# Designing a nanobody against a Rhodoferax antitoxin-like protein

The target is a protein from Rhodoferax ferrireducens that contains an antitoxin Xre/MbcA/ParS-like toxin-binding domain. The site combines helical residues, including M25, L26, D31, A32, W42 and M79, with loop residues such as N29, M35 and F37.

Target sequence: MNSPKGTASPHDAAFDTLLAIAHQMLQDNADAQAMDFDVVTWLTTWIEQPLPALGGVTPASLMVTQAGVELVSDVLKSMASGAYR

The binder is a nanobody of 118 residues, numbered sequentially rather than by an antibody scheme.

Starting design: QVQLVEYGGGSVQAGGYLRLSCVASGSLSGFSQFGWYRQAPGKERELVASITSDGSTNYADSVKGRFTISRDNAKNTVYLQMNSLKPEDTAVYYCAARDLKNLLTLYWGQGTQVTVSS

This is the structural model for those sequences.
Amino acid sequence: MNSPKGTASPHDAAFDTLLAIAHQMLQDNADAQAMDFDVVTWLTTWIEQPLPALGGVTPASLMVTQAGVELVSDVLKSMASGAYR
Amino acid sequence: QVQLVEYGGGSVQAGGYLRLSCVASGSLSGFSQFGWYRQAPGKERELVASITSDGSTNYADSVKGRFTISRDNAKNTVYLQMNSLKPEDTAVYYCAARDLKNLLTLYWGQGTQVTVSS
């Protein structure tokens, strides 16, 4: 039985956007794939963490708007550039 | 600074058991994943076992049914219980941890020797 095909919710689409970014970052940093790393599980946990870079709110709380997704995407990408704190 | 320190290595006869400990310098809640690696002389380092923050575990085929990874948050410690040890398990064992808030940050311990004699 095939799963229904449907339009992803805005939150699901936002998660997929972040997941694509995380996958690219892991491809660029092979050591980070240690321990049979499960990036989906990591990202699921990460978006629920209050982050100083976001003024103490969670990524999930911002992933309801395009602007919020862009801000969260920038925070995630900053891990590779060394600007993340 | 995050530090991981392994304890519990030593020499044991085949069929014996050992329990390795990896003590973290801070709360285990600061990490998303822990793992044990081993490296025998002349061989590549290999993953032995891993555990995620949600409790999911994974094991190398060569240790399934004999080794168990677990954690104790109150003691900031991750364990590797090694039963039914074989000479082939002889290696330096390393603890590894992934930072919760940075996808690309991994920490490694300095290793502890396990020697299994026949």

Every structure and binding effect described here is a computational prediction, not a measurement. Each step makes one replacement in the parent sequence, meaning the best design so far, and is compared with that parent.

## Step 1: R98Y

The binder's R98, in CDR3, hydrogen bonds to the backbone of target A32 and A34 and rests against target F37. With tyrosine here, the model finds the design less likely to bind. No reliable pose emerges, perhaps because a single hydroxyl cannot replace arginine's several hydrogen bond donors. R98 stays.

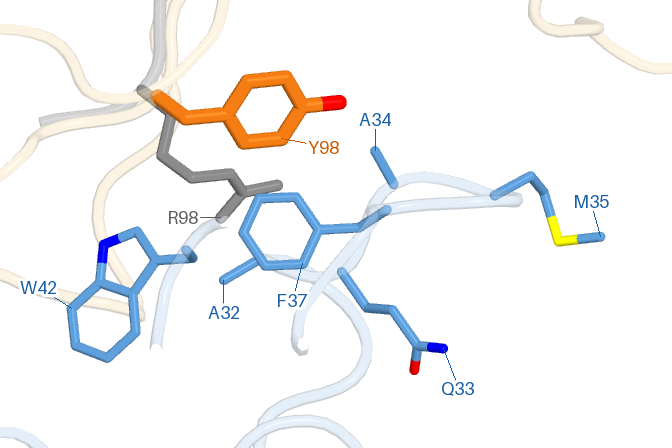
R98Y near target A32, A34 and F37, with the old side chain in gray, the new one in orange and target residues in blue. Throughout, dashed lines are the polar contacts of just the one model drawn; the discussion ignores those that don't recur across predictions.

## Step 2: F34I

F34, in the binder's CDR1, only grazes target M35. Isoleucine leaves the predicted chance of binding about the same. Its contact with M35 is just as faint, suggesting that the position contributes little directly. The parent sequence is kept.

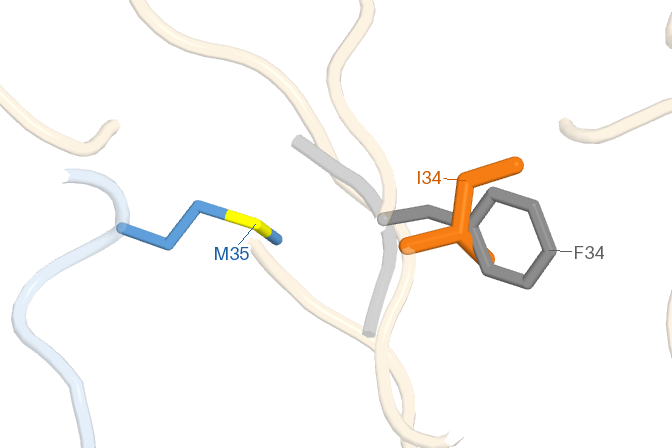
F34I beside target M35.

## Step 3: L104R

In CDR3, the binder's L104 lies against target M25, N29, A32 and A80. The arginine version is far less likely to bind, by the model, and cannot be placed with confidence. A charged group is probably costly on this mostly nonpolar patch, and the replacement is dropped.

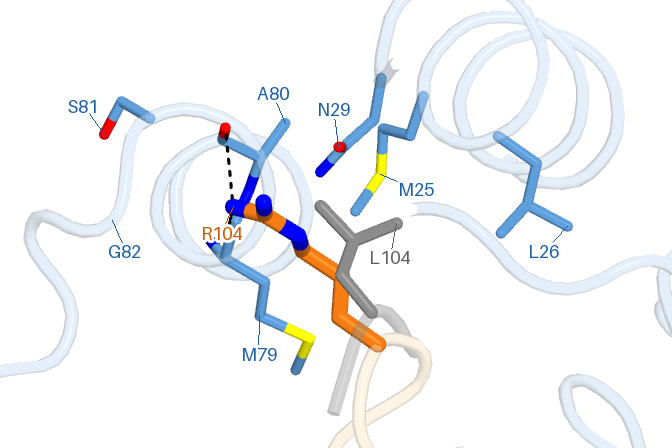
L104R with target M25, L26, N29 and A80.

## Step 4: N102R

The binder's N102, also in CDR3, contacts target M79 and Y84. The model sees little difference with arginine. It meets the same two residues, while the binder's L47 loses touch with target D36. There seems to be room for a long, charged side chain but no reward, so N102 remains.

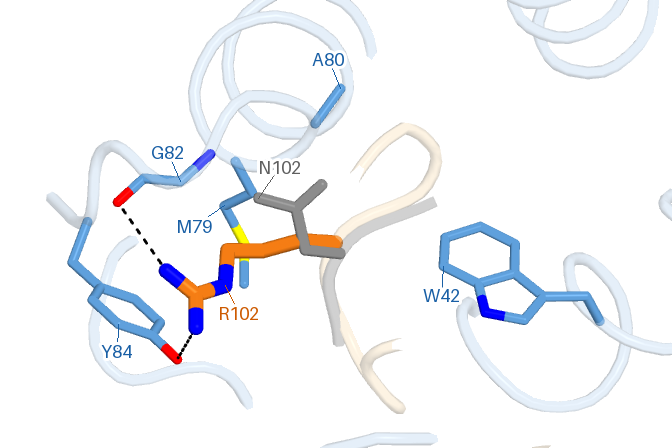
N102R near target M79 and Y84.

## Step 5: L103V

CDR3 residue L103 reaches into a hydrophobic cluster of target A22, M25, L26, F37 and W42. Shortened to valine, it gives a design about as likely to bind, by the model. Valine keeps F37 and W42, gives up the other three and adds M79, so leucine's full reach appears dispensable. The parent sequence stands.

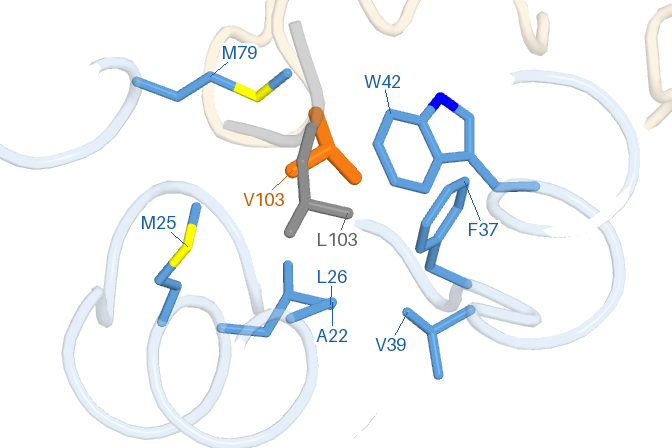
L103V among target M25, L26, F37, W42 and M79.

## Step 6: L104F

Phenylalanine takes the place of the binder's L104, which touches target M25, N29, A32 and A80. The predicted likelihood of binding hardly moves.

The ring keeps those partners and adds M79, and the backbone of binder K101 gains a hydrogen bond to target W46. However, binder L103 loses target A22 and M25, and binder L47 loses target D36. Gains and losses may cancel, and the replacement is not kept.

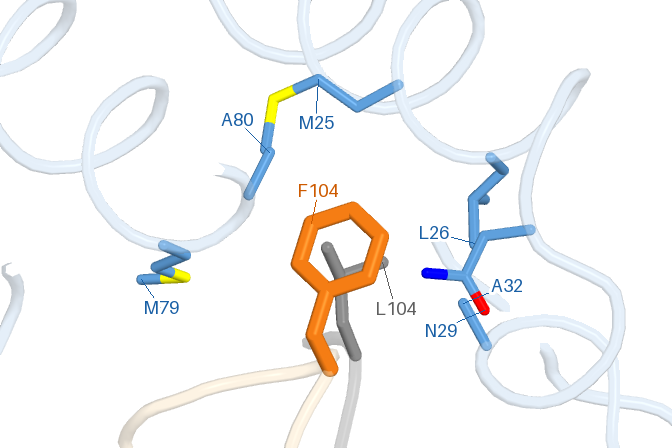
L104F with target M25, N29, A32, M79 and A80.

## Step 7: G35R

The binder's G35, in CDR1, has only a marginal contact with target M35. Arginine makes the design much less likely to bind, by the model, and leaves it without a dependable pose. A long side chain probably crowds the space where the methionine sits. Glycine is retained.

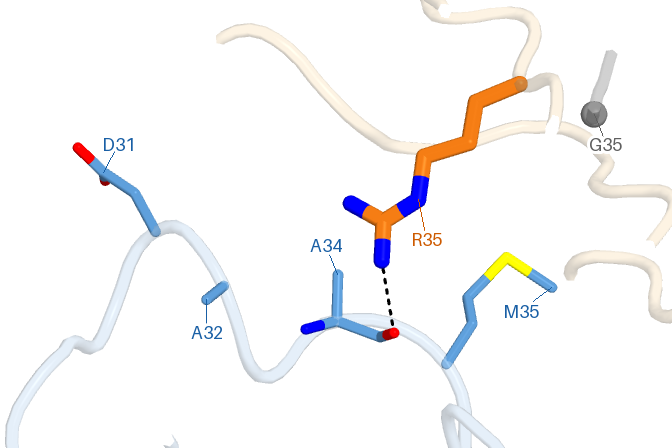
G35R near target D31, A32, A34 and M35.

## Step 8: G35L

The same binder glycine, at the edge of target M35, now becomes leucine. By the model, this design is less likely to bind.

Leucine finds no lasting contact with the target. The binder's Q33 and A96 both lose target M35, and its R98 loses the hydrogen bond to target A32. Since an uncharged side chain also hurts, bulk is the likely problem. G35 stays.

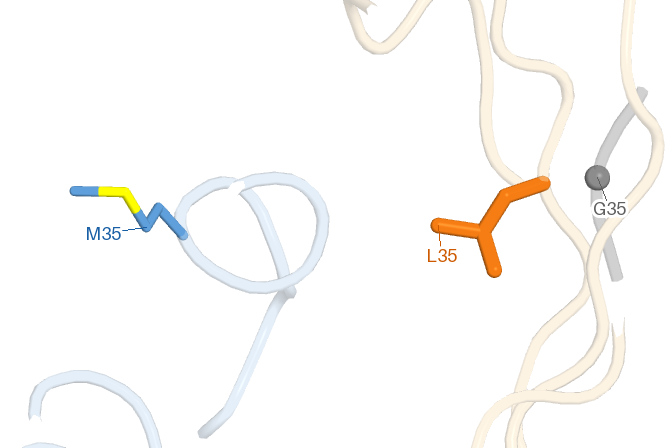
G35L beside target M35.

## Step 9: R98L

Leucine replaces the binder's R98, which bonds to the backbone of target A32 and A34 and leans on F37. The modelled chance of binding falls sharply, and no trustworthy pose is found. Leucine might suit an aromatic neighbor, but its side chain cannot donate hydrogen bonds, which plausibly explains the loss. It is discarded.

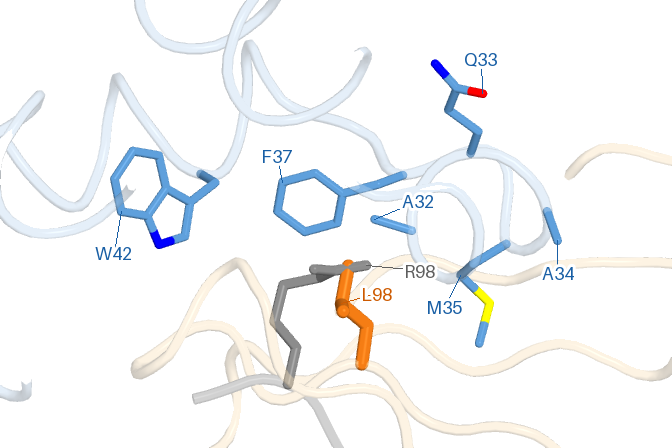
R98L near target A32, A34 and F37.

## Step 10: L103P

The binder's L103, in contact with target A22, M25, L26, F37 and W42, changes to proline. This design is more likely to bind, by the model, and becomes the parent sequence.

Proline touches only F37 and W42, and the pose shifts. Target D31 now engages the nanobody framework: binder R45 forms a salt bridge with it, while binder Y37 contacts it and hydrogen bonds to its backbone. Binder L47 loses target D36, A96 loses target M35, and L100 loses its backbone hydrogen bond to target W42.

Valine was also smaller and brought no gain, so size alone is an unlikely explanation. Proline's ring restricts the backbone and may hold CDR3 in a shape that suits the new pose.

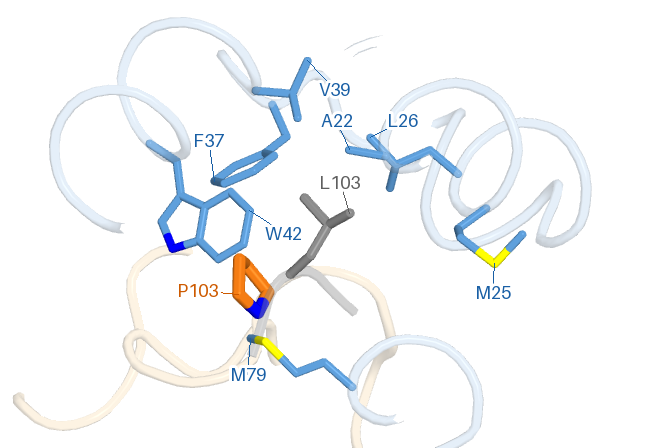
L103P among target M25, L26, F37 and W42.

## Step 11: P103R

The binder's new P103 sits against target F37 and W42. With arginine instead, the model rates the design far less likely to bind and offers no convincing pose. Leucine, valine and proline all fit here, so the target probably wants something compact and nonpolar. Proline is kept.

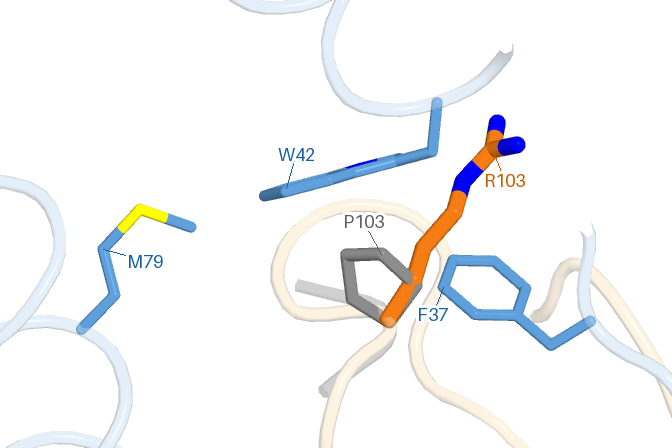
P103R with target F37, W42 and M79.

## Step 12: L104I

In the shifted pose, the binder's L104 contacts target L26, L76 and A80. Its isomer isoleucine makes the design more likely to bind, by the model, and is carried forward alongside P103.

I104 nestles against target M25 and L26, and its backbone hydrogen bonds to target N29, although binder T105 loses target A80. Isoleucine is similarly hydrophobic but branches closer to the backbone, which may position the loop for that bond.

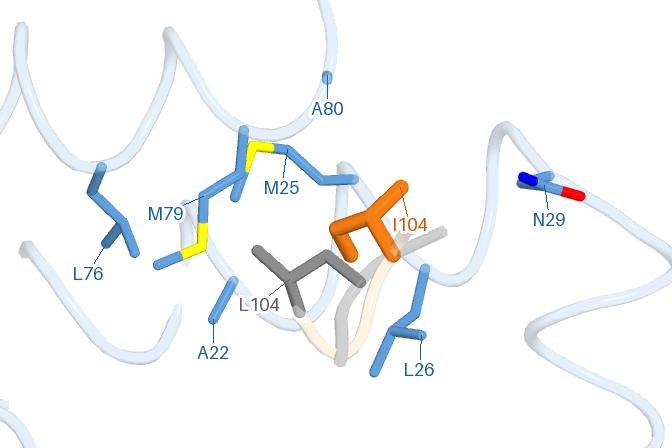
L104I with target M25, L26, N29, L76 and A80.

## Step 13: R98H

The binder's R98 now hydrogen bonds to the backbone of target A32 and M35, still resting on F37. Histidine leaves the design far less likely to bind, according to the model.

It touches target D31, A32, M35 and F37 but makes neither hydrogen bond. Binder Y37 and R45 lose their hold on target D31, and new contacts from binder S32 and L100 to target W42 do not compensate. All three replacements at position 98 suggest that arginine's reach and hydrogen bonding matter together. R98 remains.

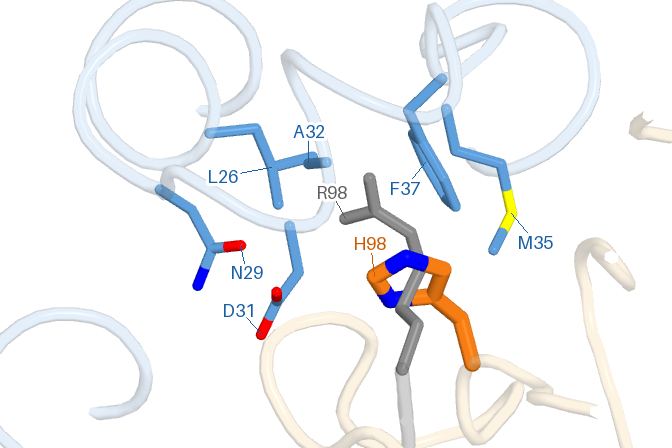
R98H near target D31, A32, M35 and F37.

## Step 14: T105G

T105, in the binder's CDR3, has no consistent contact with the target in this parent. The glycine version is less likely to bind, by the model. Glycine brushes target N29, and the backbone of binder I104 loses its hydrogen bond to that residue. Added flexibility may unsettle the loop, showing how a residue can matter through its neighbors. Threonine stays.

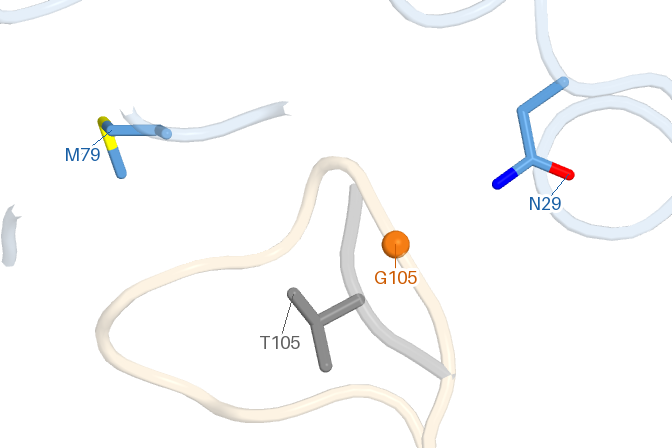
T105G near target N29 and M79.

## Step 15: N102I

The binder's N102 now touches target M79 and hydrogen bonds to its backbone. Swapping in isoleucine has no clear effect on the predicted chance of binding. The bond goes, while isoleucine contacts target M79 and Y84, possibly an even trade. As with arginine, the position looks tolerant, and the parent sequence is unchanged.

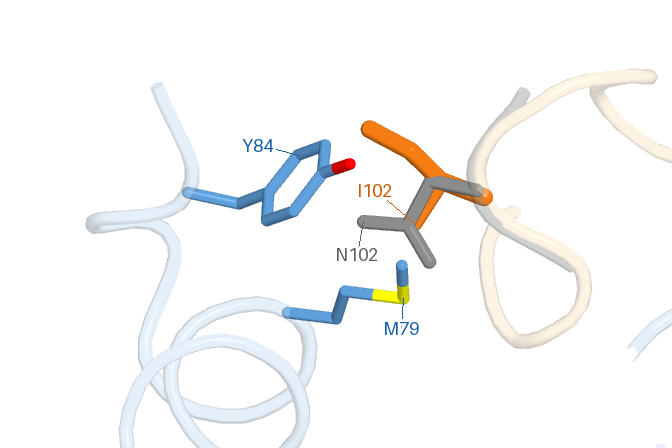
N102I beside target M79 and Y84.

## Step 16: F34N

The binder's F34, still barely reaching target M35, becomes a small polar asparagine. The design is about as likely to bind as its parent, by the model. The contact stays marginal, which probably explains why aromatic, aliphatic and polar residues fare alike. F34 is retained.

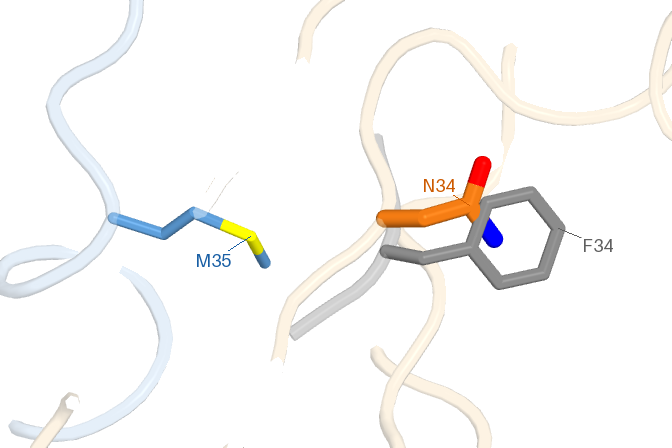
F34N beside target M35.

## Step 17: S32I

In CDR1, the binder's S32 just skims target F37. With isoleucine, the model judges the design more likely to bind, and the replacement is kept.

I32 settles against F37, likely because its larger nonpolar surface covers the ring better. CDR3 also gains contacts: the backbone of binder L100 again hydrogen bonds to target W42, and binder T105 bonds to the backbone of target M79 and touches G82. These may share in the benefit.

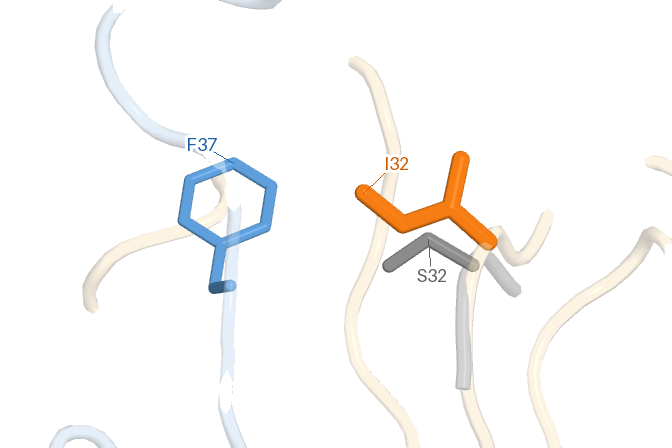
S32I beside target F37.

## The resulting design: S32I/L103P/L104I

The best design overall carries S32I/L103P/L104I. By the model, it is far more likely to bind than the starting design, and its interface is predicted with confidence.

Final sequence: QVQLVEYGGGSVQAGGYLRLSCVASGSLSGFIQFGWYRQAPGKERELVASITSDGSTNYADSVKGRFTISRDNAKNTVYLQMNSLKPEDTAVYYCAARDLKNPITLYWGQGTQVTVSS

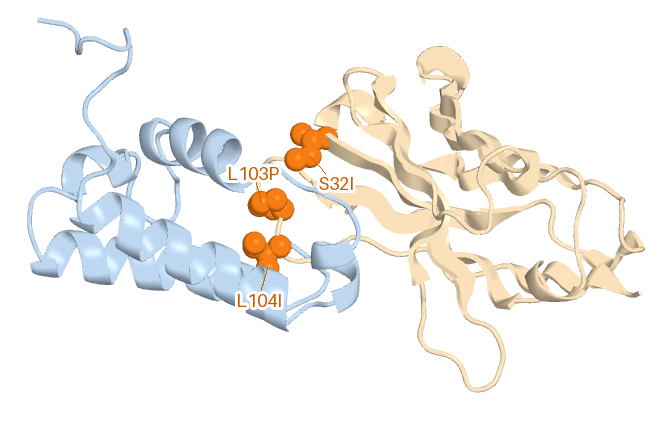
The final complex, with the target in pale blue, the binder in pale orange and side chains that differ from the start as orange spheres.

## What this target wants from a binder

The predictions favor compact hydrophobic side chains on the target's nonpolar surface. Binder P103 meets target F37 and W42, I32 covers F37, and I104 lies against M25, L26, M79 and A80. Shape matters, since proline and isoleucine each improve on leucine, while arginine is strongly disfavored at both 103 and 104.

Polar contacts frame this core. The model prefers arginine at binder position 98, bonded to the backbone of target A32 and M35, over tyrosine, leucine or histidine. Framework Y37 and R45 hold target D31 in the final pose, although neither is tested by replacement.

The predictions also favor avoiding bulk at binder G35, next to target M35, and keeping threonine rather than glycine at 105, where the loop may need support. Binder positions 34 and 102 accept quite different side chains with little predicted gain or loss.